Mutational analysis of a minibinder against a DNA polymerase III delta N-terminal domain-containing protein

The starting design was an 88-residue helical minibinder, modelled with its first two helices lying against a largely helical surface of the target. That target was a DNA polymerase III delta N-terminal domain-containing protein from Candidatus Roizmanbacteria, possibly represented here by a single domain. All structures and changes in binding came from computational prediction, and none was measured.

Target sequence: MIPLILIAKKDEEIKSFLKNYIVNNNFTRDRIFEIYPLKNEILISQIREIRKELMISSSLQRLFIIYNFDKATMEAQNAFLKSLEEGASKNQFLLTVENQHLLQQTIRSRSNLLNLRKPEYNPKNNDKDILFLKKLAGSTNFSFLSDPTLERVSREEAINFINTLILYYRSKLIQNPKYAAVLKRALSLKSLLESNNLNPQLCVDNLLIFIFKTFRMKE

Starting design: MDIYEALIFLFLLSQMADIVDEAGDEEEIKKIVKGFKKYLKKRGYPFDKKGSLSSDKFLASFSPDEEVNKEKFEKFLELLEEVKEEEE

Folding the sequences together gives this model.
């Protein structure tokens, strides 16, 4: 079965989803295996215990829940990929994460992602960031790089702007497939910014120039 | 500048080189380059006059899904040296 990744910040959201999921898929408690972080990490040893359980033959569907898998070490993530290759079709994996971008691309590409998180930023029509994005979409010059709206951004402000941009363009994907390229770049830059001590202004500027290029150039 | 920041800045310059290459019209090219030079000054980003993006190693180690066209990039750097800034 394809793994399910739950993106959530609050335990209540995860608990509510899991309760319904377990009932709707008829999982009994003896078929549910739960893994929690040890000292704020998911260790490779914990994944190896899952692999041992997978080697035990079962005629019944089993559910493996790994909480906070974004805290998994790289070694643990690699071990999980091996478990996916060895897993029988009757084993269901459910991973909870706060930040999906801390997972390897190979894990994300093999999984169904479900975002349970309320948007941290919920833009309105008159929001200055949304007004700026509308202006950028119609721009024919580089005045957007000089716009004071996005000057001297802090790391937090850059992440918030990128999140707003993601929500804005995600709502427009049906209208124009070019928005998919913008979203891919925005997610990549957000991941780099969250995982590294990068210049936030440079990340924002890179994204803005990419957007300008994308809507100017024909595919 | 951090290695990741250098790669992001090099990619930003590569995007500008693509934009300039597609323009095709000399007057449009001049407008683009002038706007970009004004941007560089405002941000305070370092830019070497020589146009030596100093490391083919950095470019080669960049994402395999994104290619930097070295010829377009070097031509763009030459244009940055040639186009004069206007004072306001």
């Amino acid at each position: 079965m394809i793994p399910l990744i739950l993106i959530a910040k609050k335990d209540e959201e995860i608990k509510s989803f899991l309760k319904n999921y377990i009932v709707n898929n008829n999982f009994t408690r003896d078929r549910i295996f739960e893994i929690y972080p040890l000292k704020n990490e998911i260790l490779i040893s914990q994944i190896r215990e899952i692999r041992k359980e997978l080697m035990i033959s079962s005629s019944l569907q089993r559910l493996f829940i790994i909480y906070n898998f974004d805290k998994a070490t790289m070694e643990a993530q690699n071990a999980f990929l091996k478990s996916l290759e060895e897993g029988a079709s009757k084993n269901q994996f459910l991973l909870t994460v706060e930040n999906q971008h801390l997972l390897q691309q190979t894990i994300r590409s093999r999984s169904n992602l479900l975002n349970l998180r309320k948007p941290e930023y919920n833009p309105k029509n008159n929001d200055k960031d949304i007004l700026f994005l509308k202006k950028l979409a119609g721009s024919t010059n580089f005045s957007f790089l000089s716009d004071p709206t996005l000057e001297r951004v802090s790391r937090e402000e850059a992440i918030n702007f990128i999140n707003t941009l993601i929500l804005y363009y995600r709502s427009k994907l049906i209208q124009n497939p070019k928005y998919a390229a913008v979203l891919k770049r925005a997610l990549s830059l957000k991941s780099l910014l969250e995982s590294n001590n990068l210049n936030p202004q440079l990340c924002v500027d890179n994204l803005l120039i990419f957007i300008f290029k994308t809507f100017r150039m024909k595919e | 500048m951090d290695i990741y920041e250098a790669l992001i800045f090099l990619f930003l310059l590569s995007q500008m080189a693509d934009i300039v290459d597609e323009a095709g019209d000399e007057e449009e090219i001049k407008k683009i380059v002038k706007g970009f030079k004004k941007y560089l000054k405002k941000r305070g980003y370092p830019f070497d006059k020589k146009g030596s993006l100093s490391s083919d190693k950095f470019l080669a180690s960049f994402s395999p899904d994104e290619e930097v066209n070295k010829e377009k990039f070097e031509k763009f750097l030459e244009l940055l040296e040639e186009v004069k800034e206007e004072e306001e």

Along the binder's first helix, I8, F9, L12, M16 and I19 lined a stretch of the target that included L202, I209 and F212. F11 lay against target R185, and D18 paired with target K213. From the second helix, E28, K42 and R43 formed salt bridges with target R216, E151 and D205, while binder Y39 and Y45 also hydrogen-bonded to D205. Each mutant was made from, and compared with, the current lead, initially this design.

1. A23N + K31E + S54K + D65E was predicted to be tolerated, with no clear change in binding. None of the original residues had a persistent contact with the target, and afterwards only N23 grazed it, at R216. These positions appeared peripheral, and the mutations were not retained.

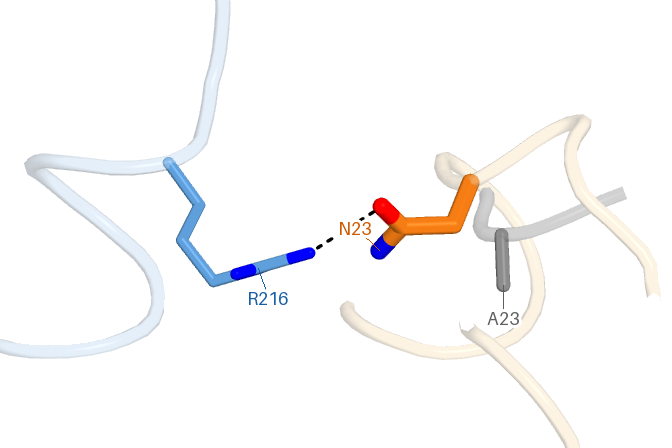
Binder mutation A23N beside target R216, with the old side chain in gray, the new one in orange and target residues in blue. Only one of the repeated predictions is pictured each time, with dashes for its possible hydrogen bonds; only those that persist from model to model count as bonds in the text.

2. L12R was predicted to bind worse. The leucine had rested against target D205 and I209, whereas the mutant could not be placed reliably on the target. Although arginine might in principle pair with D205, its long, charged side chain probably suited the space beside I209 poorly. The starting design remained the current lead.

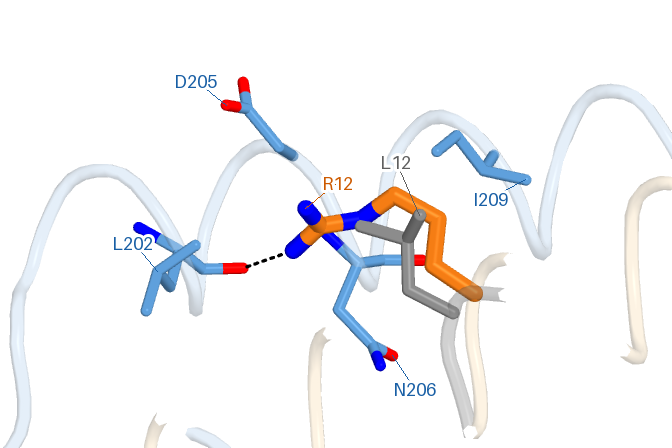
Binder mutation L12R with target L202, D205, N206 and I209.

3. F11Q was predicted to be highly advantageous. The phenylalanine had simply leaned on target R185; glutamine preserved that contact and added hydrogen bonds to R185 and target N206. Binder I8 shifted from target L198 to L189, while binder L12 and M16 lost touch with target D205 and F142, respectively. An amide can both donate and accept hydrogen bonds, which plausibly suited this polar patch better than an aromatic ring. This mutant became the current lead.

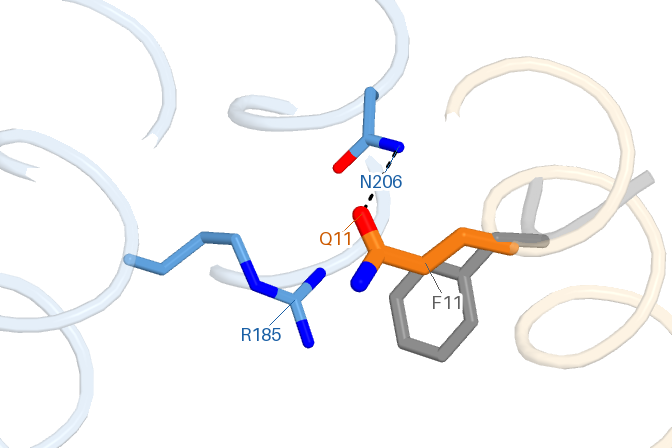
Binder mutation F11Q with target R185 and N206.

4. F9L + I32M was predicted to bind better, and both mutations were carried forward. L9 kept the contact with target L202, and M32 that with target F142, while binder Y45 settled against target D205. The new side chains may have fitted the same hydrophobic partners more comfortably, but their separate contributions were unresolved.

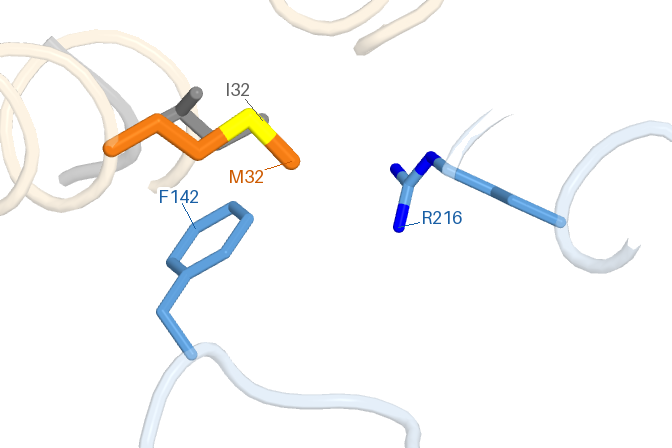
Binder mutation I32M with target F142 and R216.

5. K42R left predicted binding essentially unchanged. Arginine maintained the lysine's salt bridge with target E151 and added a hydrogen bond to the backbone of target L145. Either positive side chain seemed adequate, and the current lead kept its lysine.

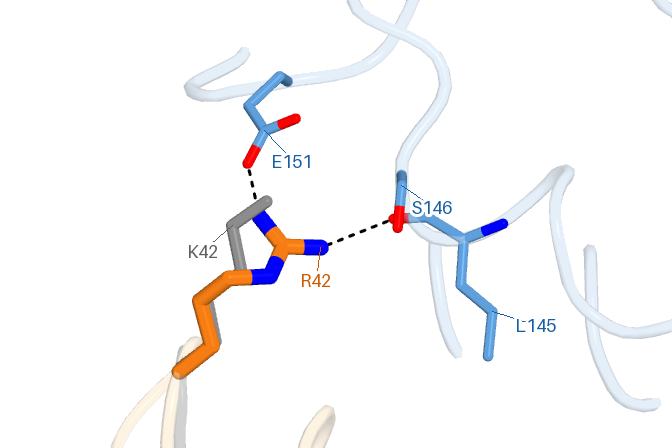
Binder mutation K42R with target L145, S146 and E151.

6. For I19H + E28I, the prediction was much worse binding. H19 still met target F212 and K213 and also reached F142, but I28 forfeited the salt bridge with target R216. Binder Q15 also lost its hydrogen bonds to target R185 and the N206 backbone. The missing charge pair, a polar ring among hydrophobic groups, or both could have been responsible. The mutant was discarded.

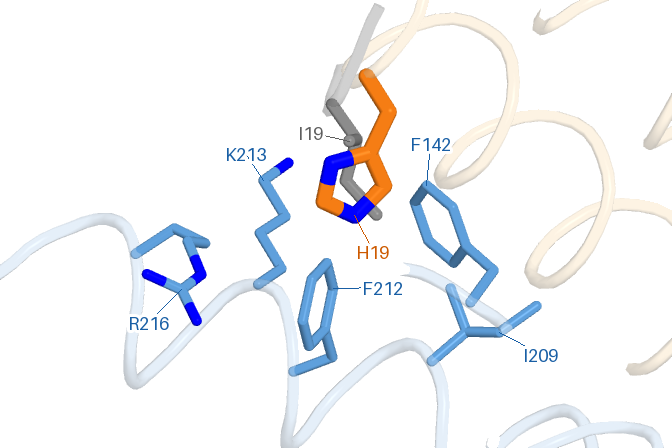
Binder mutation I19H with target F142, I209, F212, K213 and R216.

7. E5R + M16K + E28F + Y39V was predicted to be severely damaging and was also dropped. No dependable binding arrangement emerged, so only the former contacts could be interpreted. E5 had hydrogen-bonded to the backbone of target N199, M16 had covered target I209, E28 had paired with target R216, and Y39 had engaged target L145 and D205. With all of these changed together, no single mutation could be blamed.

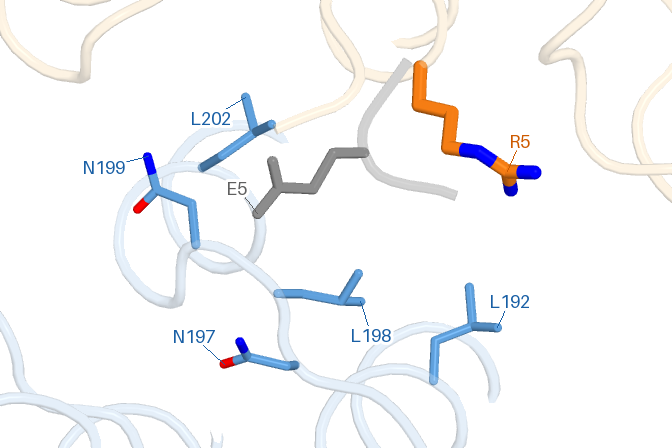
Binder mutation E5R, overlaid on the earlier design's pose, with target L192, N197, L198, N199 and L202.

8. With G35E + K42R, predicted binding stayed about level. E35 reached target F142, which the glycine had not steadily touched. R42 again paired with target E151 and bonded to the L145 backbone, now also touching S146. The added contacts brought no evident benefit, and the current lead stood.

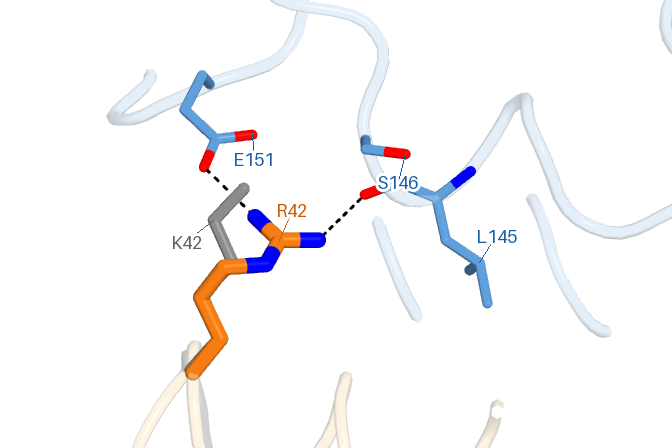
Binder mutation K42R with target L145, S146 and E151.

9. Y4H + R43K was predicted to be tolerated but was not adopted. Histidine lay against target L192 and N196, as tyrosine had. K43 gave up the arginine's contact with target Q201 but retained the salt bridge with D205, suggesting that charge mattered more than shape there.

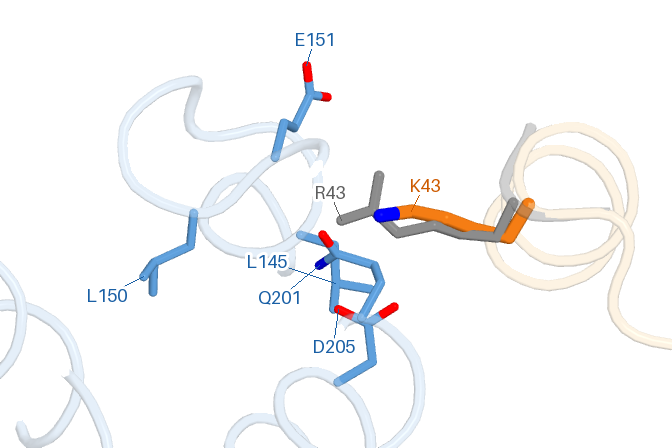
Binder mutation R43K with target L145, L150, E151, Q201 and D205.

10. Q15M + K42R was predicted to bind about as well as the current lead, which was kept. Methionine lost the glutamine's hydrogen bonds to target R185 and the N206 backbone, instead lying along target N206, I209, F210 and K213. R42 once more engaged target E151 and L145. Broader nonpolar contact may have compensated for the lost bonds.

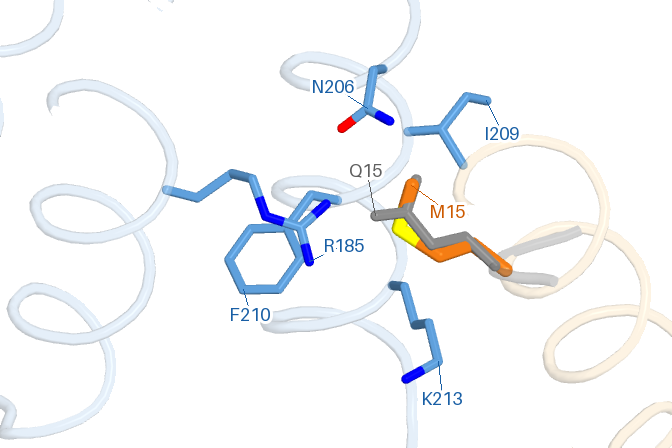
Binder mutation Q15M with target R185, N206, I209, F210 and K213.

11. I8L + F36Q was predicted to be damaging and was rejected. L8 retained target L189 and L202 and its backbone hydrogen bond to N206, but no longer nestled against C203 and N206. Q36 still touched target F142, with a polar amide replacing the aromatic ring. Either change could have loosened the hydrophobic fit.

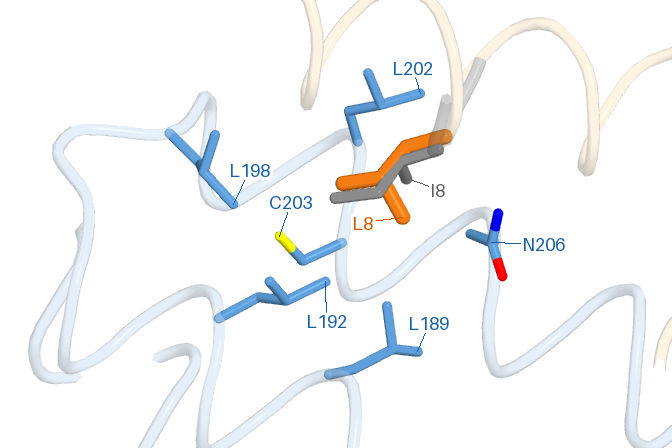
Binder mutation I8L with target L189, L192, L198, L202, C203 and N206.

12. Y4E + A60K made little difference to predicted binding and was not kept. Glutamate only brushed target L192, N196 and L198, and position 60 made no lasting contact before or after. The tyrosine's fuller contact with L192 and N196 thus appeared dispensable.

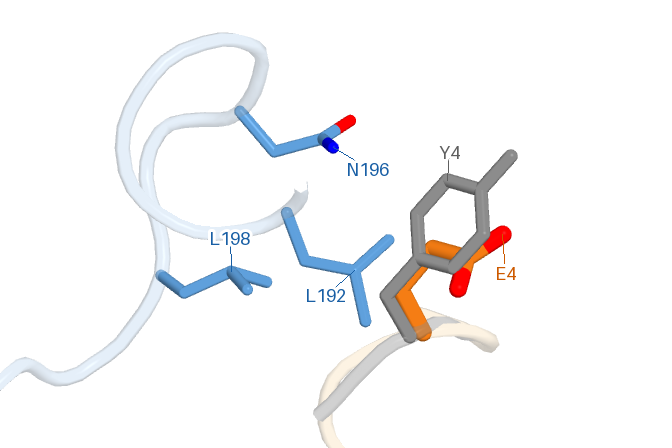
Binder mutation Y4E with target L192, N196 and L198.

13. Y4L alone was predicted to be tolerated, leaving the current lead in place. Leucine took over the tyrosine's contacts with target L192 and N196. Together with the histidine and glutamate mutants, this suggested a permissive position at the edge of the interface.

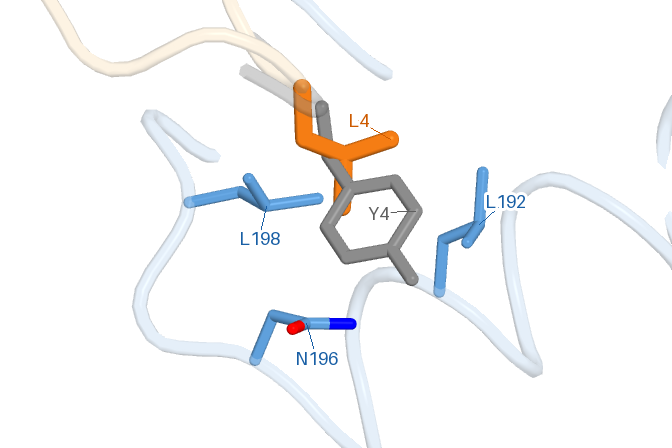
Binder mutation Y4L with target L192, N196 and L198.

14. E5D + L12R + E22Y + F36L was predicted to bind far worse and was abandoned. Its position on the target was uncertain. The replaced residues had contacted target L198 and N199 (E5), I209 (L12), M217 (E22) and F142 (F36). L12R, unfavorable alone in the starting design, was a likely contributor, although the others may have added to the loss.

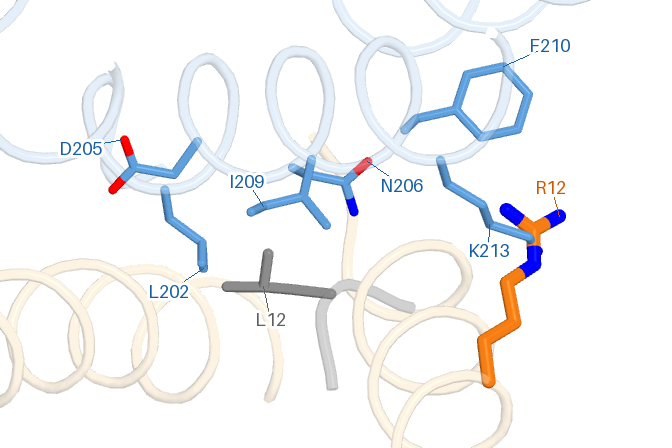
Binder mutation L12R, overlaid on the earlier design's pose, with target L202, D205, N206, I209, F210 and K213.

15. Y4L + G35E + L59V + K70Y was predicted to be advantageous and became the current lead. L4 touched target N196 but no longer L192, E35 reached target F142, and binder D18 gained contact with target M217. Positions 59 and 70 had no steady target contact in either form. Y4L and G35E had each appeared in neutral mutants, and the contacts did not clearly explain the improvement.

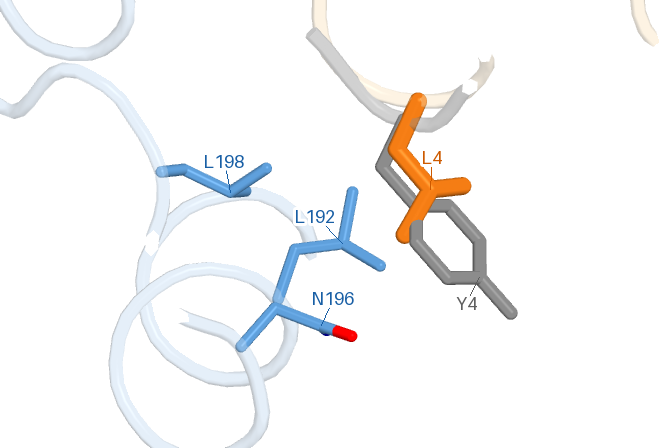
Binder mutation Y4L with target L192, N196 and L198.

This last mutant was the best overall, carrying Y4L + F9L + F11Q + I32M + G35E + L59V + K70Y. Its interface was modelled with confidence, and it was predicted to bind far better than the starting design.

Final design: MDILEALILLQLLSQMADIVDEAGDEEEIKKMVKEFKKYLKKRGYPFDKKGSLSSDKFVASFSPDEEVNYEKFEKFLELLEEVKEEEE

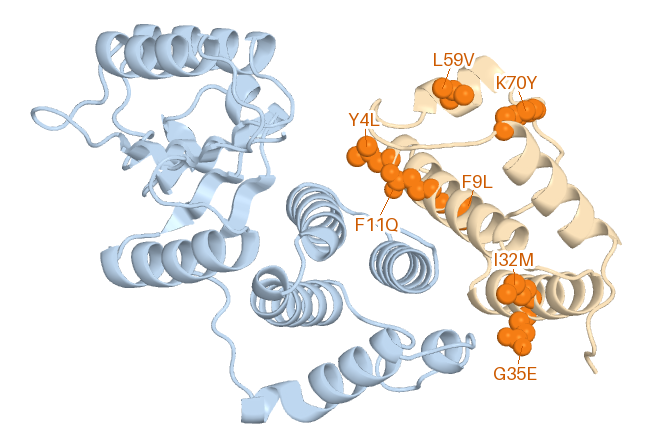
The final complex, with the target in pale blue, the binder in pale orange and side chains that differ from the start as orange spheres.

Overall, the predictions favored a hydrophobic binder face with well-matched polar residues around it. I8, L9, L12, M16 and I19 followed target L189, L202, I209 and F212, while M32 and F36 covered target F142. The clearest single preference was for glutamine over phenylalanine at binder position 11, beside target R185 and N206. The favored designs also kept acidic D18 and E28 opposite target K213 and R216, and Y39 and Y45 bonded to target D205. Lysine or arginine served at binder positions 42 and 43, facing target E151 and D205; position 15 accepted glutamine or methionine, and position 4 varied freely among the residues tried. The predictions argued against arginine at position 12 and, on the weaker evidence of combined mutations, against polar replacements at 16, 19 and 36 or loss of the negative charge at 28.